How does a protein grip a mostly helical surface where oily side chains lie among acidic and basic ones? Covering nonpolar atoms is generally favorable, but stripping water from a charge is costly unless a partner compensates. This site, on a nucleotide modification associated domain-containing protein, poses that problem to a 92-residue minibinder.

Target sequence: MKVIKESSGSTHKLNLNKHPVDILESEYPHMTEEFKRLQRIQYETFCRKQLDYGPGNISVGTDLKTKADVKLSLTGLWFRMNDKIQRLKTLLMSERPAFVKDEPIEDAYMDVSNYGIMATIVKNGKWGK

Starting binder: GSKKIFYLTEKQAKQIIKELKEFVKKNKLDDTWLGDLAEDLIVLAKEGYTLDQLISFFYINANVFKDDGRDDVSAQFDFIYQKVKKIKKELE

This is the structural model for those sequences.
Amino acid sequence: MKVIKESSGSTHKLNLNKHPVDILESEYPHMTEEFKRLQRIQYETFCRKQLDYGPGNISVGTDLKTKADVKLSLTGLWFRMNDKIQRLKTLLMSERPAFVKDEPIEDAYMDVSNYGIMATIVKNGKWGK
Amino acid sequence: GSKKIFYLTEKQAKQIIKELKEFVKKNKLDDTWLGDLAEDLIVLAKEGYTLDQLISFFYINANVFKDDGRDDVSAQFDFIYQKVKKIKKELE
């Protein structure tokens, strides 16, 4: 067993400020930068679509004041996410492609991710506020 | 007000589901998650949502799916919307 590699810096200032973010960015700089780039695009897409649609698209005719209202809103988001997941299944696992309307596979993954964040906003009581 | 609040009964939901399945089969629509939609309509009826809430829910989601190019799914949501709207009209 290596007791301690003290000459390797196990006890000096690298240990004092090593956040998982810093470690991962150092080891995988392209992967972590791409993640952040996609987050920026995701947020811009969310903002643009919400200006177009308004909060009623997600609250589905409720004011989100009761558990039942929140459940109805989350149910709508579930249907939208489920549809994206079924399309991904068709595109990825079918030996014979079905006639499905063209959508880049990347858009489906990004849409599901956005819907997940939006559902969390609804669940946390911050939707439309 | 004179306007009454109406609810969807489980019996009405089951009838809508029967008609939806016939509509999907007759028009050869994608039925991948028709079972999930049917099950959830029963749950929504048991939860006690008003007809107005269900009308809004199915109308808005039908439009979302149509804008997303999911015409077969949109048609199923629109079908339920029309049936619930008809029930409300008959009760008024």
């Amino acid at each position: 067993m290596k007791v301690i590699k003290e000459s390797s810096g196990s006890t000096h200032k690298l240990n004092l400020n090593k956040h998982p973010v810093d470690i991962l960015e150092s080891e995988y700089p392209h992967m972590t930068e791409e993640f952040k780039r996609l987050q920026r695009i995701q947020y811009e897409t969310f903002c643009r679509k919400q200006l177009d649609y308004g909060p009623g698209n997600i609250s589905v005719g409720t004011d989100l004041k009761t558990k039942a209202d929140v459940k109805l809103s989350l149910t709508g988001l579930w249907f939208r996410m489920n549809d994206k997941i079924q399309r991904l299944k068709t595109l990825l696992m079918s030996e014979r492609p079905a006639f499905v309307k063209d959508e880049p596979i990347e858009d489906a993954y990004m849409d599901v991710s956005n819907y997940g964040i939006m559902a969390t906003i609804v669940k946390n009581g911050k939707w439309g506020k | 007000g004179s306007k009454k609040i109406f609810y969807l009964t489980e019996k009405q939901a089951k009838q809508i589901i029967k008609e939806l399945k016939e509509f999907v089969k007759k028009n050869k629509l994608d039925d991948t998650w028709l079972g999930d939609l049917a099950e959830d309509l029963i749950v929504l009826a048991k939860e006690g949502y008003t007809l107005d809430q269900l009308i809004s829910f199915f109308y808005i989601n039908a439009n979302v799916f149509k804008d997303d190019g999911r015409d077969d799914v949109s048609a199923q949501f629109d079908f339920i919307y029309q049936k619930v709207k008809k029930i409300k009209k008959e009760l008024e």

All structures and binding changes here are computed by a model, not measured. Each variant makes a swap in the binder and is compared with the parent sequence, meaning the best design so far.

Problem: Binder D36, in helix 2, rests against target W78. What would you expect from D36Q?

Solution: Expect roughly unchanged binding. Glutamine keeps the W78 contact, which suggests that the charge here matters little.

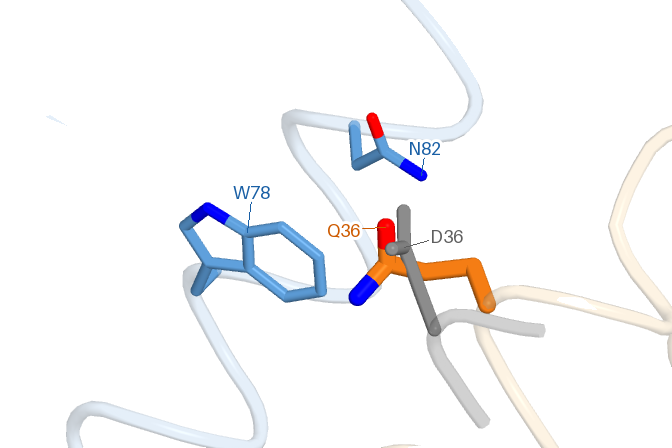
D36Q near target W78 and N82, with the old side chain gray, the new one orange and target residues blue. Here and below, any dashes link polar atoms that lie close in one sampled model; the discussion ignores those that don't recur across predictions.

Problem: Binder D68, in helix 3, forms a salt bridge with target K84 but lies near the target acids D83 and D111. How does D68E stack up against the parent sequence?

Solution: Roughly level in the prediction. The longer acid keeps the bridge, clears D111 and hydrogen-bonds to target Y115, but remains close to D83.

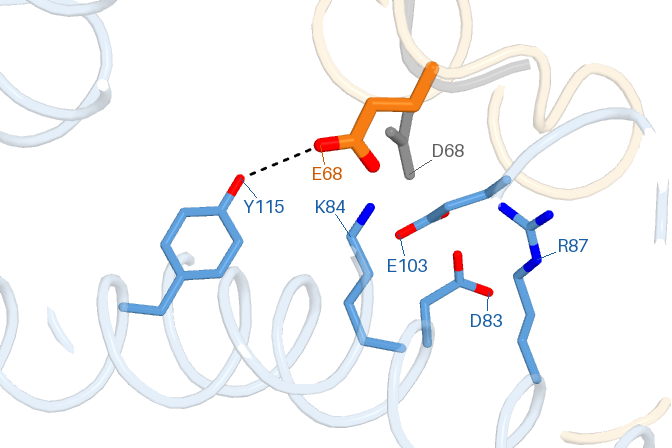
D68E among target D83, K84, R87, E103 and Y115.

Problem: Binder F65, in helix 3, lies against target F79, R80 and D83. Does F65I improve or worsen binding?

Solution: It greatly worsens predicted binding. The model cannot place this variant reliably, so its contacts are unknown. Branched isoleucine probably cannot fill the space of the flat ring.

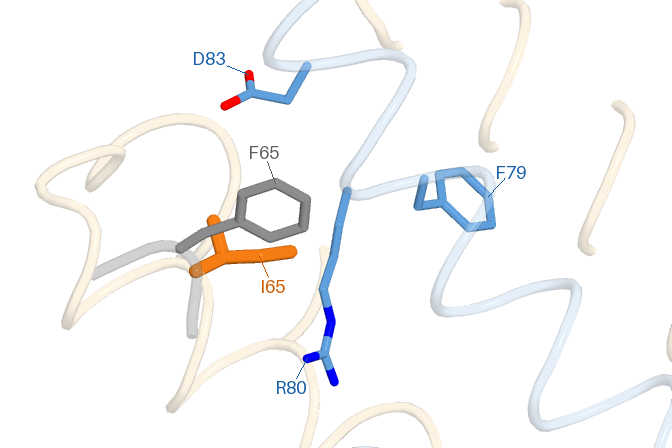
F65I beside target F79, R80 and D83.

Problem: Binder Q53, in helix 3, only grazes target V60, T62 and D69. Is Q53F expected to enhance or reduce affinity?

Solution: It is expected to reduce it. No dependable binding arrangement emerges, so contacts cannot explain the loss. A bulky ring may suit this partly polar edge poorly.

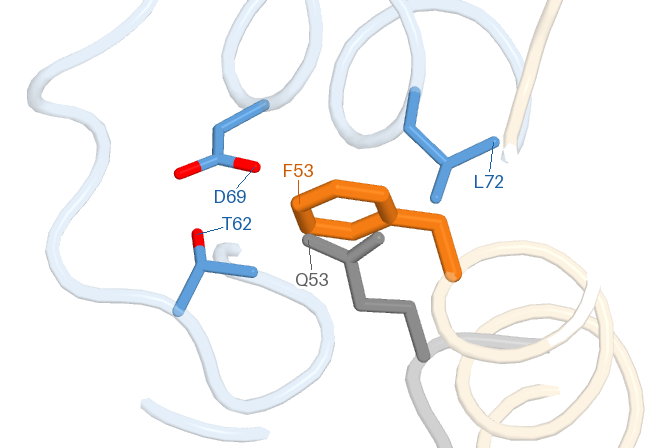
Q53F near target T62, D69 and L72.

Problem: Binder W33, in helix 2, touches target F79 and D83 and hydrogen-bonds to the latter. What would you expect if W33M were applied?

Solution: Expect much stronger binding. Methionine touches both residues without the hydrogen bond, so a flexible chain may fit here more easily than a large, rigid ring. W33M joins the parent sequence.

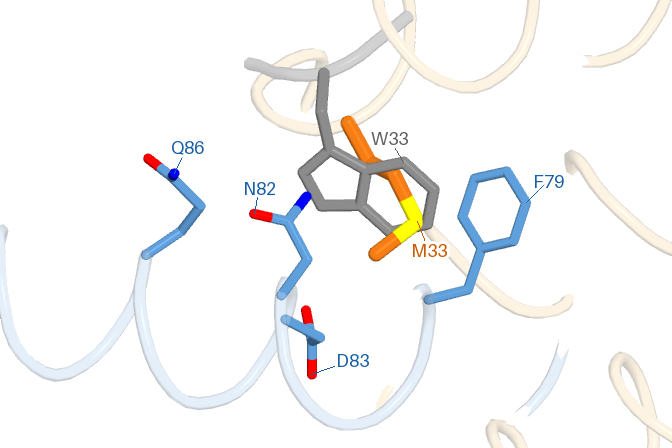
W33M with target F79, N82, D83 and Q86.

Problem: Binder E47, in helix 2, lies along target K71 and forms a salt bridge with it. How does E47V compare with the parent sequence?

Solution: Far behind it in predicted binding. Valine hardly reaches K71 and cannot pair with its charge, so the lost bridge is the likely cause.

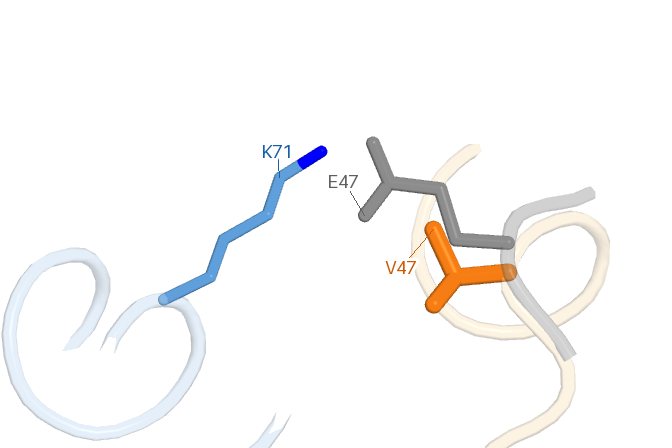
E47V opposite target K71.

Problem: Binder V64, in helix 3, sits against target R80. Can you tell whether V64A improves or worsens binding?

Solution: The model says it improves it. Alanine only brushes target N57 and R80, so added contact is not the explanation. Helices generally prefer alanine to valine, which branches next to the backbone, and that may matter here. V64A is carried forward.

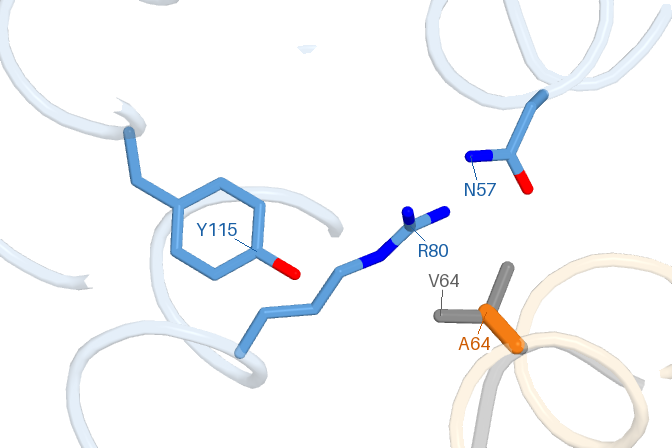
V64A near target N57, R80 and Y115.

Problem: Binder D40, in helix 2, contacts target F79. Should D40F raise or lower affinity?

Solution: It is expected to raise it. The ring meets target L72, T75 and F79, and probably suits this largely nonpolar patch better than an acid does. Elsewhere, binder Q53 gains a hydrogen bond to target D69, while binder E47 loses its packing against target K71 but keeps the salt bridge. D40F joins the parent sequence.

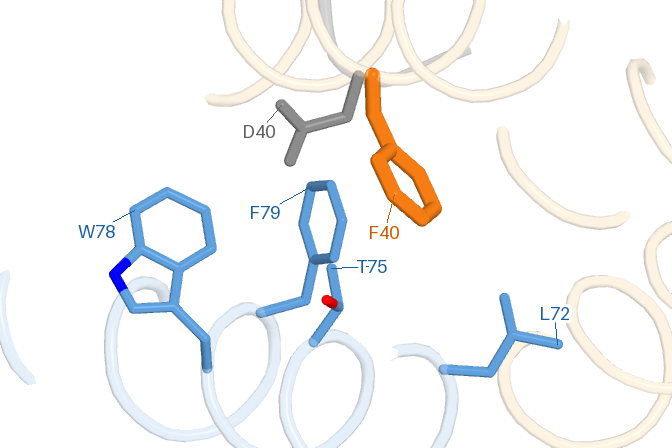
D40F with target L72, T75, W78 and F79.

Problem: Binder I60, in helix 3, leans on target N57 and V60. What would you expect from I60T?

Solution: Expect about the same binding. The smaller, more polar threonine keeps both contacts, so a fully oily side chain seems unnecessary.

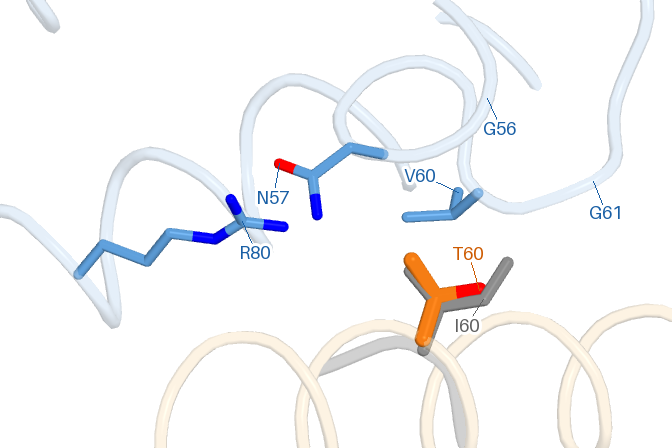
I60T near target G56, N57, V60, G61 and R80.

Problem: Binder D36 now touches target W78 and F79 and hydrogen-bonds to target N82. How does D36P stack up against the parent sequence?

Solution: About level, as modelled. Proline keeps both aromatic contacts but loses the hydrogen bond, which apparently adds little. Binder D68 also comes near the like-charged target E103.

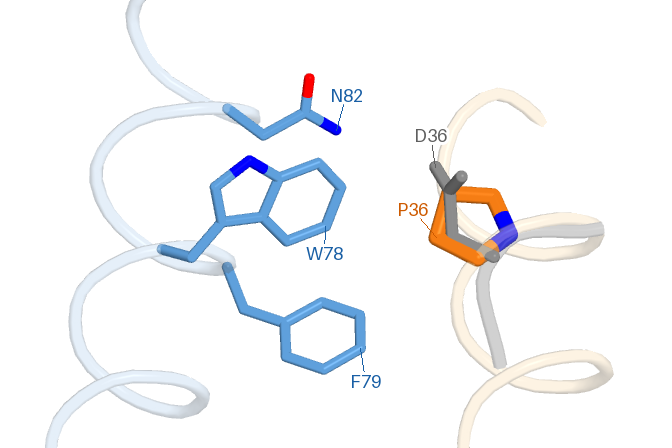
D36P beside target W78, F79 and N82.

Problem: Binder R70, in a loop, touches target D83 and R87, forming a salt bridge with the first and sharing the charge of the second. Does R70S improve or worsen binding?

Solution: Neither; the prediction looks neutral. Serine hydrogen-bonds to both, perhaps giving up an attraction and a repulsion together. Meanwhile, binder D68 nears target D111, and binder F57 loses contact with target F79.

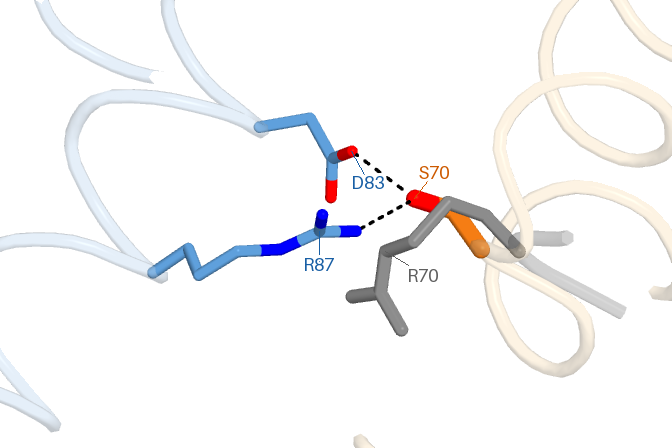
R70S with target D83 and R87.

Problem: In the current parent sequence, binder F65 still meets target F79, R80 and D83. Is F65I expected to enhance or reduce affinity in this setting?

Solution: It is expected to reduce it sharply. Isoleucine retains only a faint contact with D83, which points to lost packing as the cause. Binder D67 gains a hydrogen bond to target Y53, evidently too little to compensate, and binder D68 approaches target D111.

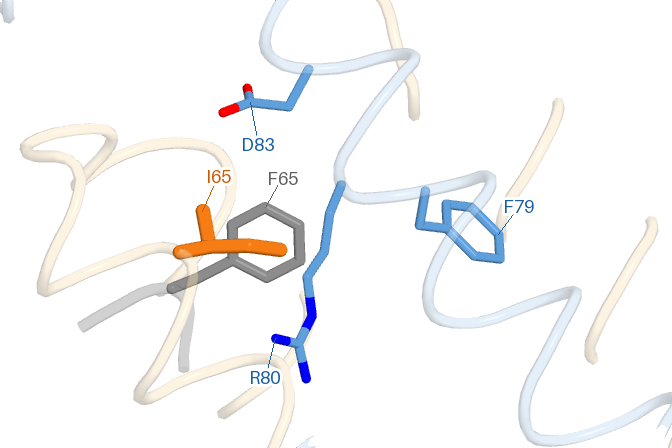
F65I in the current parent sequence, with target F79, R80 and D83.

Problem: Binder A62, in helix 3, makes no lasting contact with the target. What would you expect if A62K were applied?

Solution: Expect little change in binding. Lysine finds no steady partner either, which probably explains the indifference.

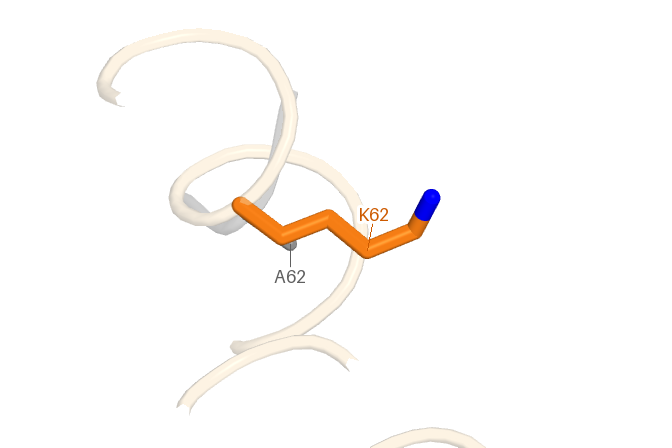
A62K, with no target residue close enough to draw.

Problem: Binder N61, in helix 3, hydrogen-bonds to target R80. How does N61M compare with the parent sequence?

Solution: Predicted binding is roughly level. Methionine trades the bond for packing against target G76 and R80, while binder F57 loses touch with target F79. The gains and losses may cancel.

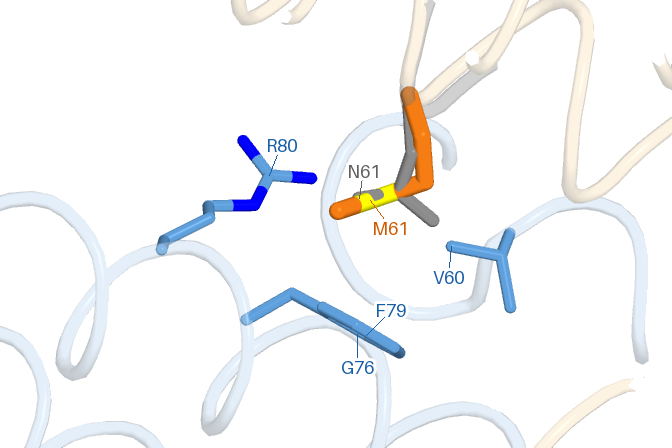
N61M among target V60, G76, F79 and R80.

Problem: N61Q lengthens the same binder amide that bonds to target R80. Does it improve or worsen binding?

Solution: Neither, according to the model. Glutamine keeps the R80 bond, touches target G76 and hydrogen-bonds to its backbone. Possibly offsetting this, binder F57 parts from target F79 and binder D68 nears target D111.

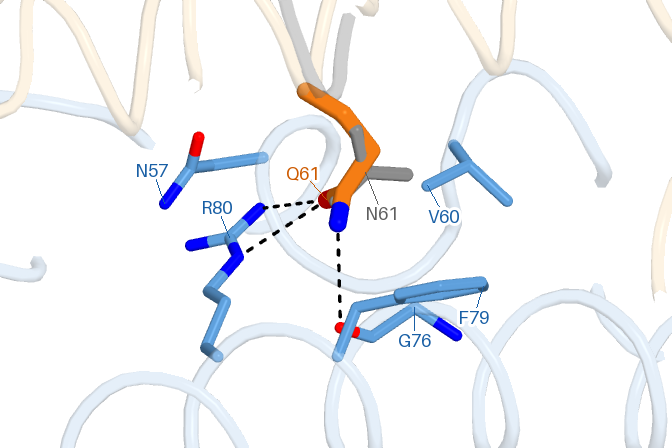
N61Q among target N57, V60, G76, F79 and R80.

Problem: Binder V43, in helix 2, just skims target K71. Should V43L raise or lower affinity?

Solution: It is expected to do neither. Leucine also scarcely reaches K71, suggesting a peripheral position. Binder R70 no longer sits near target R87, with no evident benefit.

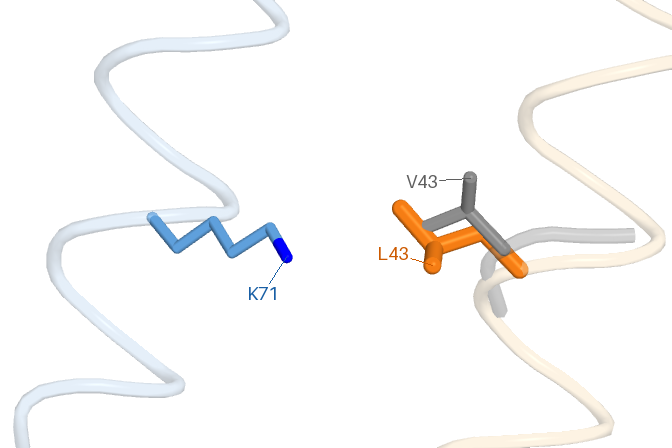
V43L near target K71.

Problem: Binder A64 lightly touches target N57 and R80. What would you expect from A64Y?

Solution: Expect roughly unchanged binding. Tyrosine lies against target R80 and Y115 and hydrogen-bonds to Y115. Since both small and large residues serve, valine's drawback was more plausibly its branching than its size.

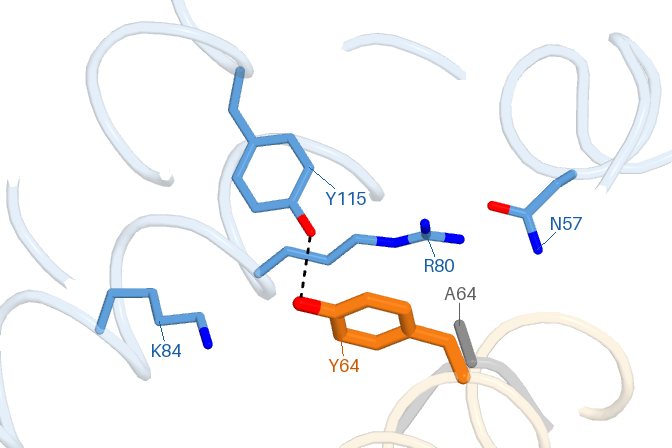
A64Y with target N57, R80, K84 and Y115.

Problem: Binder M33 rests on target F79 and D83. How does M33R stack up against the parent sequence?

Solution: The two are computed to be about level. Arginine gives up F79 but forms a salt bridge with D83 and touches target Q86. This fits the idea that the position suits a long, flexible chain.

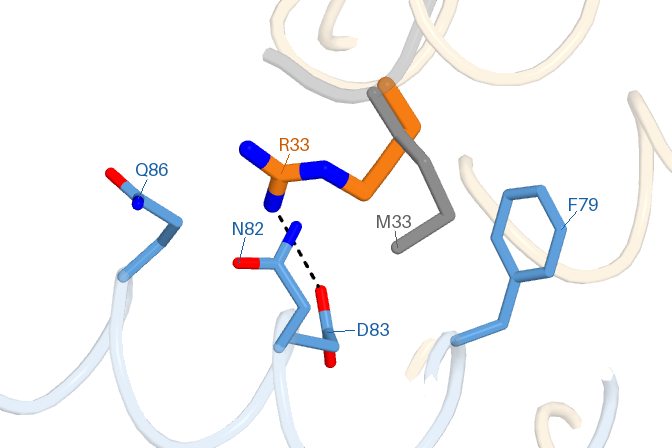
M33R with target F79, N82, D83 and Q86.

Problem: Binder F40 covers target L72, T75 and F79. Can you tell whether F40H improves or worsens binding?

Solution: Neither; it is predicted to be neutral. Histidine keeps only the F79 contact, and binder E47 settles back against target K71. The advantage over aspartate may therefore come from having a ring, or no negative charge, beside F79.

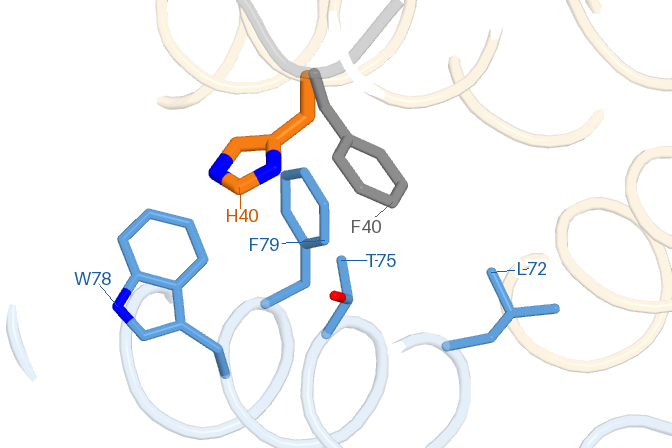
F40H with target L72, T75, W78 and F79.

The best design overall is W33M+D40F+V64A, with a confidently modelled interface and predicted binding far better than that of the starting binder.

Final sequence: GSKKIFYLTEKQAKQIIKELKEFVKKNKLDDTMLGDLAEFLIVLAKEGYTLDQLISFFYINANAFKDDGRDDVSAQFDFIYQKVKKIKKELE

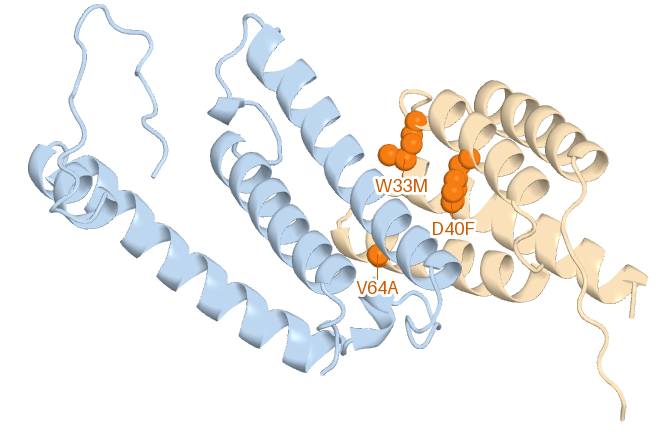
The final complex, with the target pale blue, the binder pale orange and the side chains changed by W33M+D40F+V64A as orange spheres.

The predictions favor a binder that surrounds target F79 with nonpolar side chains, here M33, L37, F40, F57, F65 and F77. Among the binder positions varied, 65 wants its phenylalanine, 40 does better with a ring than with aspartate, and 33 prefers flexible methionine or arginine to tryptophan. Toward the edge, the model favors glutamate at binder position 47 to pair with target K71, and alanine or tyrosine over valine at binder position 64.

The predictions argue against isoleucine at binder position 65, valine at 47 and phenylalanine at 53. Binder positions 36, 43, 60, 61, 62, 68 and 70 tolerate the swaps tried, and extra hydrogen bonds there bring no clear predicted gain. The modelled priorities are a good fit around target F79 and an intact salt bridge to target K71.